The target is a ribosomal-protein-alanine N-acetyltransferase from unclassified Actinomycetota, possibly a single domain of it.

Target sequence: MVAEDTSGDIIGVCELLRGWKDPASAFIHSFYIIKKYRHQGIGRKLLQFVIDMLKASAFNSVSLTVAPDNNAAAKLYLNEGFEIKSILKNEYGPGIDRYLMEKML

Starting nanobody, numbered sequentially: EVQLQESGGGLVQAGGSLRLSCAASGSISSDDFVGWYRQAPGKQREVVAVIMSSGVKLYVDSVKGRFTISRDNAKNTVYLQMNSLKPEDTAVYYCNVRSLGRGSSSEWGKGTLVTVSS

Modelled complex:
């Protein structure tokens, strides 16, 4: 899913994957709003839209990974009901850790 | 409670264009999301394009660059310009208005059929 401003410029994305071991689970592969448009509530509304769509499609959970130092994204996910479930060490390369976060739907 | 009526569907050859309209019975300018969904035979209904109240437009990847959503608030109407149509775009297209921030609400139109022949 791609977000555009009123001029047609790309300002963000949200990409979803279905869990291949659990088809009732979804994974947010990419989610960002470009810096110019951050702090305007656009990211929160996009995330809320995606969550509502997954509920309507009978998914049971949605998960994502976030860098531990990405405080703005982690705060957004916590405020929207995601919880930190584990730390993925080295899954994205040596020394690259990620929080695994999950929201039950 | 707003009522929605879609129009502009029909039969078109691949590579062709159609413009869908959704007329609302009242103002839709303040709804969180206004836009278009589609349902192909045997498939679940999916999002195509929506406009946020902020004016930000969302597109599913398969239509990005081919479809353009717009609205005319004075006419309480939302449009979907569909260009470079493909047979996989064949579906019933539904207009929807939706708000999530004050106890969710959702209103659907009855749909308009779009058939794209090869």
């Amino acid at each position: 899913m791609v977000a555009e401003d009123t001029s047609g410029d790309i300002i963000g994305v949200c990409e979803l994957l279905r869990g291949w071991k659990d088809p009732a689970s979804a994974f947010i592969h990419s989610f960002y709003i470009i810096k110019k448009y951050r702090h305007q509530g656009i990211g929160r509304k996009l995330l809320q839209f995606v969550i509502d769509m997954l509920k309507a499609s009978a998914f049971n959970s949605v998960s994502l990974t976030v860098a531990p130092d990405n405080n703005a994204a982690a705060k957004l996910y916590l405020n929207e009901g995601f919880e930190i479930k584990s730390i993925l060490k080295n899954e994205y390369g040596p020394g690259i850790d990620r929080y695994l976060m999950e929201k039950m739907l | 409670e707003v009522q929605l009526q879609e129009s502009g569907g029909g039969l078109v050859q691949a590579g062709g264009s159609l413009r869908l309209s959704c007329a609302a019975s009242g103002s839709i300018s303040s709804d969180d999301f206004v836009g278009w969904y589609r349902q192909a035979p045997g498939k679940q209904r999916e999002v195509v394009a929506v406009i946020m109240s902020s004016g930000v437009k969302l597109y599913v990847d398969s239509v990005k660059g081919r479809f353009t959503i717009s609205r005319d608030n004075a006419k309480n109407t939302v449009y979907l310009q569909m260009n470079s149509l493909k047979p996989e775009d064949t579906a019933v297209y539904y207009c929807n208005v939706r708000s999530l921030g004050r106890g969710s609400s959702s209103e659907w139109g009855k749909g308009t059929l779009v058939t794209v022949s090869s």

All structures and binding effects here are computed predictions, not laboratory measurements.

## Round 1

The binder's F33 (CDR1) touches target K45 and F49, while in CDR2, G55 grazes target T6 and V56 meets I11 and I42. Does F33Y+G55S+V56I gain or lose predicted affinity?

It loses affinity. Y33 hydrogen-bonds to the target's K45 backbone and S55 to T6's, but binder D32 loses its salt bridge with K45. No single swap can be blamed, and the starting design remains the parent.

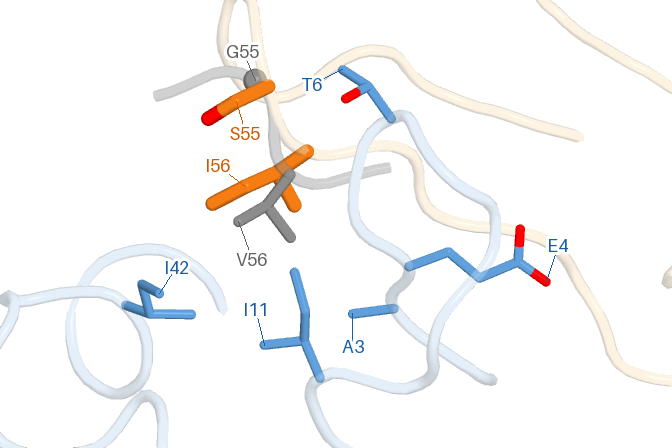
V56I and G55S near target I11, I42 and T6, with old side chains gray, new ones orange and target residues blue. Throughout, dashed lines are the polar contacts of just the one model drawn; the text counts only contacts that most of the models share.

## Round 2

The binder's R98 (CDR3) forms a salt bridge with target D52. With F33 and V56 placed as before, is F33Y+V56I+R98G a predicted improvement?

Yes, and it becomes the parent. G98 makes no lasting contact, but binder L100 now reaches target K45 and F49, and G101's backbone hydrogen-bonds to D52. Removing arginine may let CDR3 settle against this helix, though the swap is not tested alone.

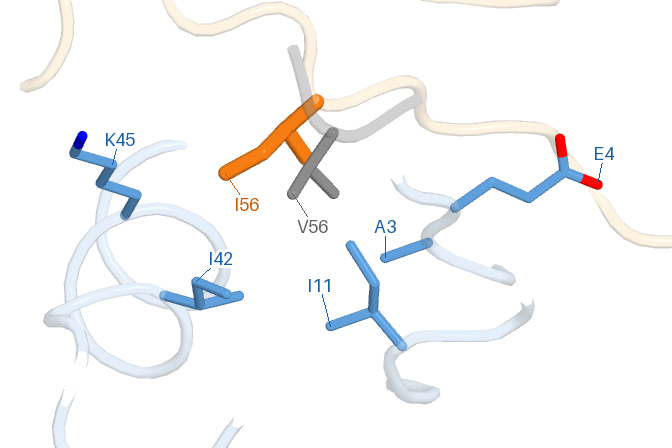
V56I near target I11, I42 and K45.

## Round 3

Binder Y33 rests on target F49, K57 pairs backbones with target E4, and S99 brushes D52. Is predicted binding lost with Y33K+K57P+S99D?

Yes, it declines sharply, and no reliable complex emerges. Each swap is suspect: lysine replaces an aromatic contact, proline lacks a backbone NH for strand pairing, and aspartate brings negative charge toward D52.

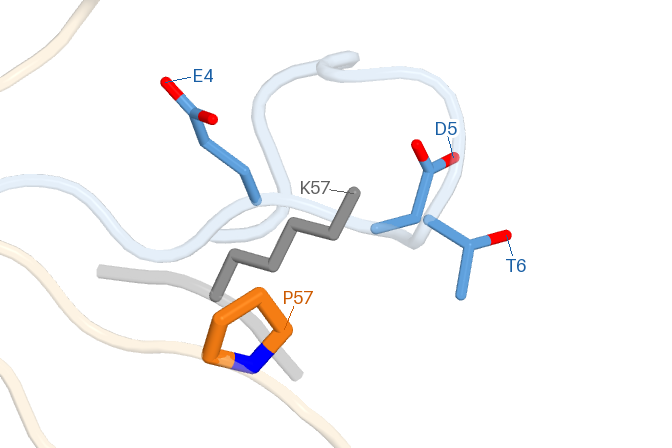
K57P beside target E4, D5 and T6.

## Round 4

Binder L58 (CDR2) sits among target M1, A3, L46 and F49. Is L58V favourable for predicted binding?

It is about neutral, so the parent stays. The shorter valine keeps only M1, while binder Y33 gains a hydrogen bond to target D52. Leucine's full reach appears dispensable.

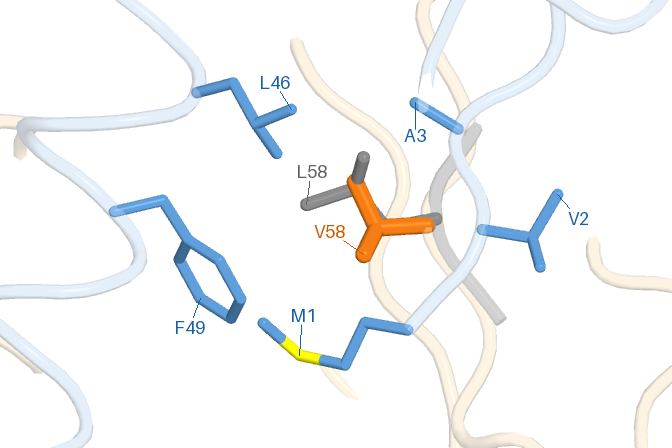
L58V among target M1, A3, L46 and F49.

## Round 5

Binder G55 skims target E4, D5 and T6, Y59 pairs backbones with V2 and leans on E4, and L100 covers K45, Q48 and F49. Is G55D+Y59G+L100V predicted to help, hurt or do neither?

It hurts badly, leaving the binder's placement uncertain. Aspartate may repel the acidic target residues, glycine may loosen the paired strand, and valine may fall short of the helix. Their effects cannot be separated.

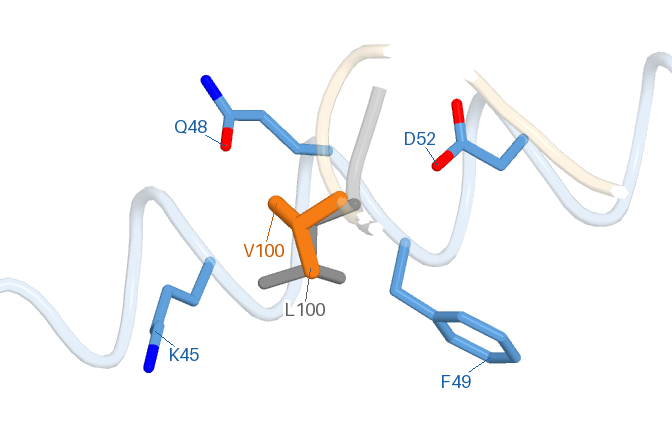
L100V near target K45, Q48, F49 and D52.

## Round 6

Binder K57 (CDR2) holds target E4 through backbone hydrogen bonding. What does K57F do to predicted affinity?

Affinity rises, and this becomes the parent. F57 keeps the backbone bond and lays its ring along target E4, D5 and T6. Despite their acidity, broad surface contact seems to suit this stretch better than a flexible positive charge.

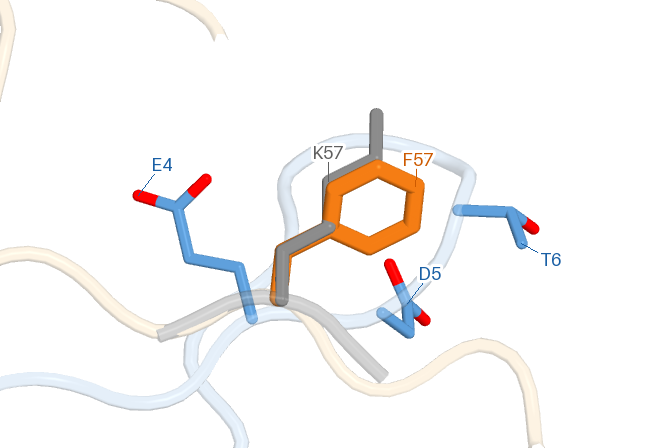
K57F alongside target E4, D5 and T6.

## Round 7

Binder F57 lies along target E4 to T6, L58 sits among M1, A3, L46 and F49, and G101's backbone bonds to D52. Is F57H+L58V+G101D predicted to improve on the parent?

No, it is a large step backward. H57 retains only the backbone bond, V58 misses L46 and F49, and binder D101 and G103 both leave target D52. Lost ring contact and charge repulsion are plausible causes.

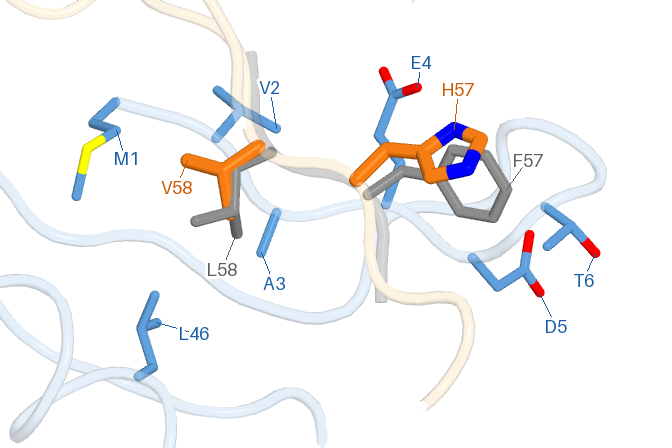
F57H and L58V near target M1 through T6 and L46.

## Round 8

With F57 now beside it, binder L58 still touches target M1, A3, L46 and F49. Does L58V cost predicted binding in this setting?

No, binding is roughly preserved, and the parent is unchanged. Valine again contacts only M1, supporting the idea that either hydrophobic side chain will serve.

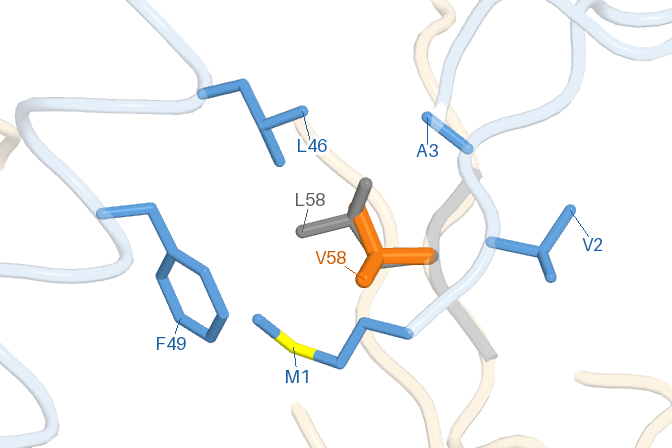
L58V with target M1, V2, A3, L46 and F49.

## Round 9

Binder G55 skims target E4 to T6, L58 occupies its hydrophobic patch, and S104 (CDR3) has no lasting target contact. Is G55S+L58V+S104P predicted to be favourable?

Yes, and all three swaps carry forward. P104 rests against target M53 and A56, binder Y33 and Y37 also reach M53, and V58 keeps leucine's partners. Proline may stiffen CDR3 while adding nonpolar contact. L58V alone is neutral, which points toward the other swaps without separating them.

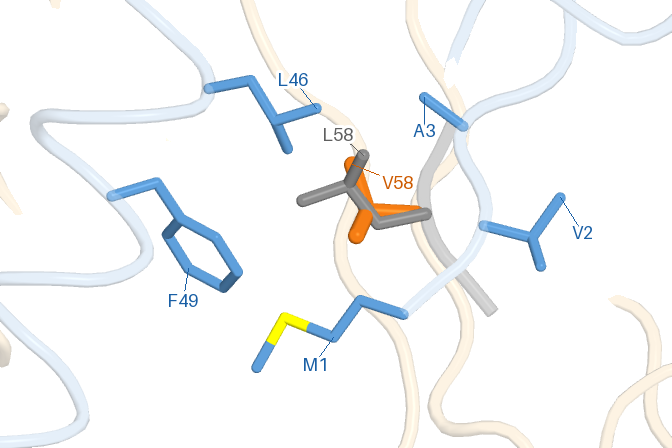
L58V amid target M1, A3, L46 and F49.

## Round 10

The backbone of binder G103 (CDR3) hydrogen-bonds to target D52. Does G103T help or hurt predicted binding?

It hurts. T103 loses that bond, and binder Y33 and Y37 come away from target M53. The loop probably needs a shape that glycine adopts more easily than branched threonine.

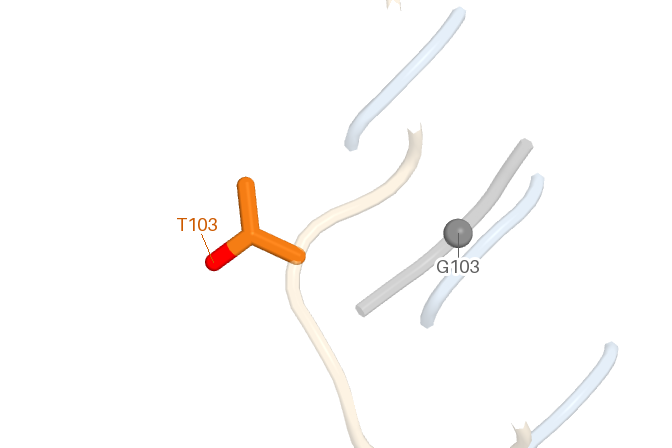
G103T, with the old binder laid onto the new pose and no target residue close enough to draw.

## Round 11

Binder V50 (CDR2) touches target F49. Is V50L expected to gain or lose affinity?

It loses affinity. L50 still meets F49, but binder V58 no longer does, and framework V47 shifts from target M53 to F49. The longer side chain may crowd a snug patch.

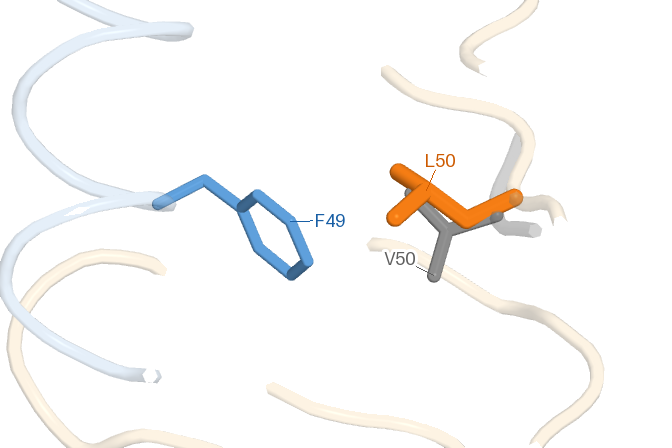
V50L against target F49.

## Round 12

Binder S55 lies only loosely near target E4, D5, T6 and I11. Is S55A a predicted improvement?

No, it is roughly equal, and serine stays. Alanine makes the same glancing contacts, so the hydroxyl appears to contribute little.

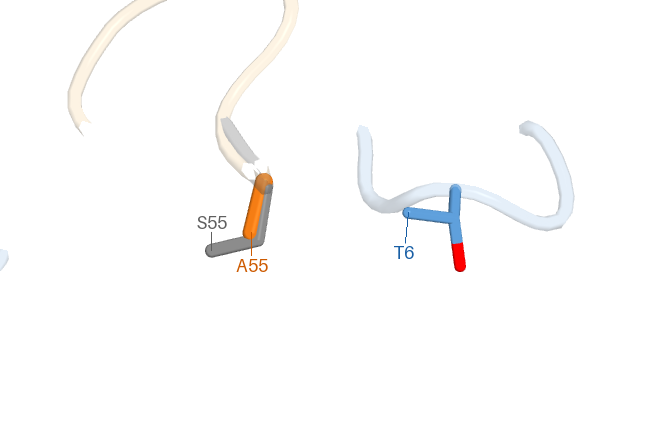
S55A near target T6.

## Round 13

Binder Y33 touches target F49 and M53 and hydrogen-bonds to D52, F57 covers E4 to T6, and Y59 leans on E4. Does predicted binding suffer with Y33H+F57R+Y59S?

Yes, severely. Backbone pairing survives, but H33 keeps only F49, R57's side chain keeps only T6, and S59 leaves E4. Binder K64 also loses its salt bridge with E4. Together, the large aromatic rings seem to supply what the backbone cannot.

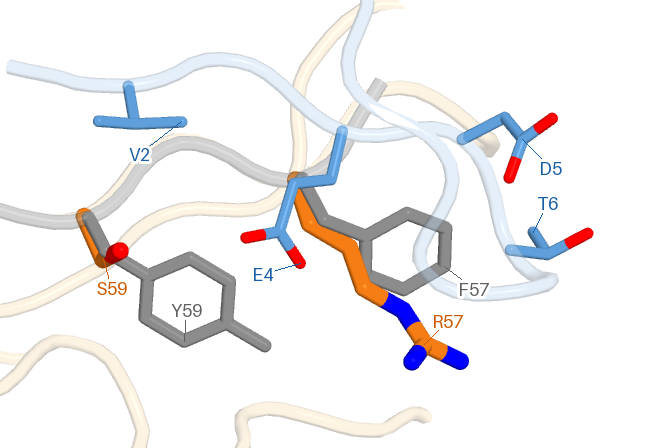
F57R and Y59S beside target V2, E4, D5 and T6.

## Round 14

Binder F57 covers target E4 to T6, V58 touches M1, A3, L46 and F49, and S99 brushes D52. Is F57K+V58L+S99N favourable in the prediction?

No, it is strongly unfavourable. K57 keeps just the backbone bond, while L58 and N99 touch what their predecessors did. Binder Y33 also loses target D52 and M53, so the damage may extend beyond the missing ring.

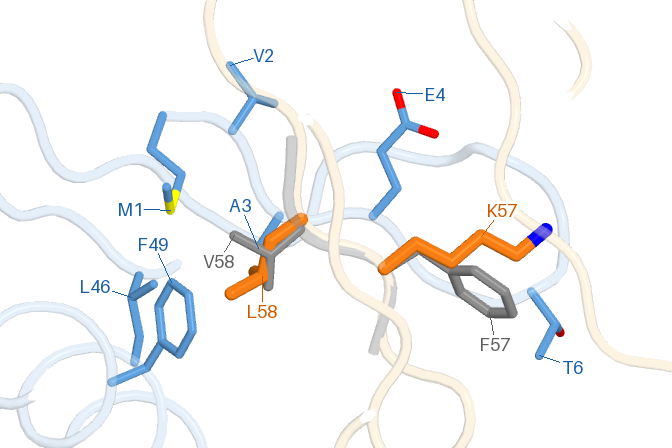
V58L and F57K near target M1 through E4, T6, L46 and F49.

## Round 15

Binder F57 again starts out lying along target E4 to T6. Is F57K by itself predicted to help or hurt?

It hurts. The ring's contacts vanish, and binder M52 and S53 release target K45. This mirrors round 6. The loss is smaller than in round 14, suggesting that V58L, S99N or both add harm there.

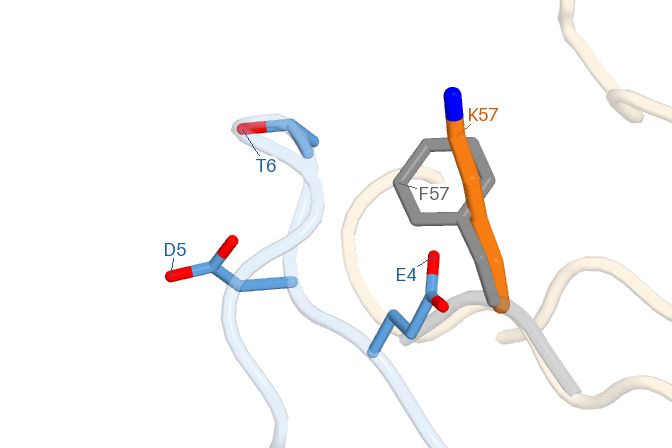
F57K beside target E4, D5 and T6.

## Round 16

Binder S55 sits at the interface's edge, grazing target E4 to T6 and I11. Does S55H gain or lose predicted affinity?

Neither, and the parent stays. Histidine also makes only light contact, so this position seems to have room to spare.

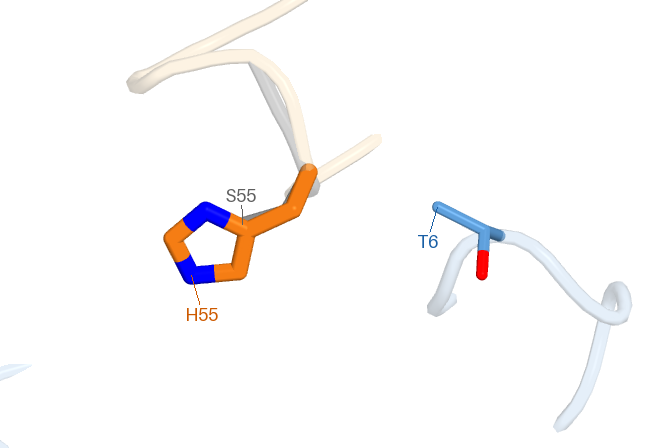
S55H near target T6.

## What the target wants

The best design comes from round 9. It carries F33Y+G55S+V56I+K57F+L58V+R98G+S104P, has a confidently modelled interface, and is predicted to bind far better than the start.

Its sequence: EVQLQESGGGLVQAGGSLRLSCAASGSISSDDYVGWYRQAPGKQREVVAVIMSSSIFVYVDSVKGRFTISRDNAKNTVYLQMNSLKPEDTAVYYCNVGSLGRGPSSEWGKGTLVTVSS

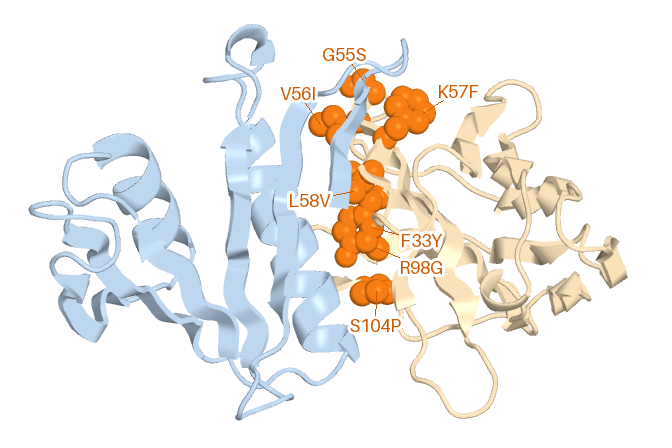
The whole final complex, with the target pale blue, the binder pale orange and the changed side chains as orange spheres.

Along the target's N-terminal strand, the predictions favor backbone pairing from binder positions 57 and 59, with phenylalanine at 57, tyrosine retained at 59 and K64 beside target E4. Binder I56 covers target I11 and I42. Position 58 accepts valine or, in earlier parents, leucine, and 55 tolerates serine, alanine or histidine.

On the target helix from K45 to A56, they favor a fitted, largely nonpolar surface: binder Y33, compact V50, M52, L100 and P104, with framework Y37 and V47 against target M53. Glycines at binder 101 and 103 offer their backbones to target D52, and the R98 salt bridge appears dispensable.

The clearest things to avoid are lysine at binder 57, leucine at 50 and threonine at 103. Proline in the paired strand, stripping out the aromatic rings and adding aspartate near the target's acidic residues also look risky, though these appear only in combined swaps.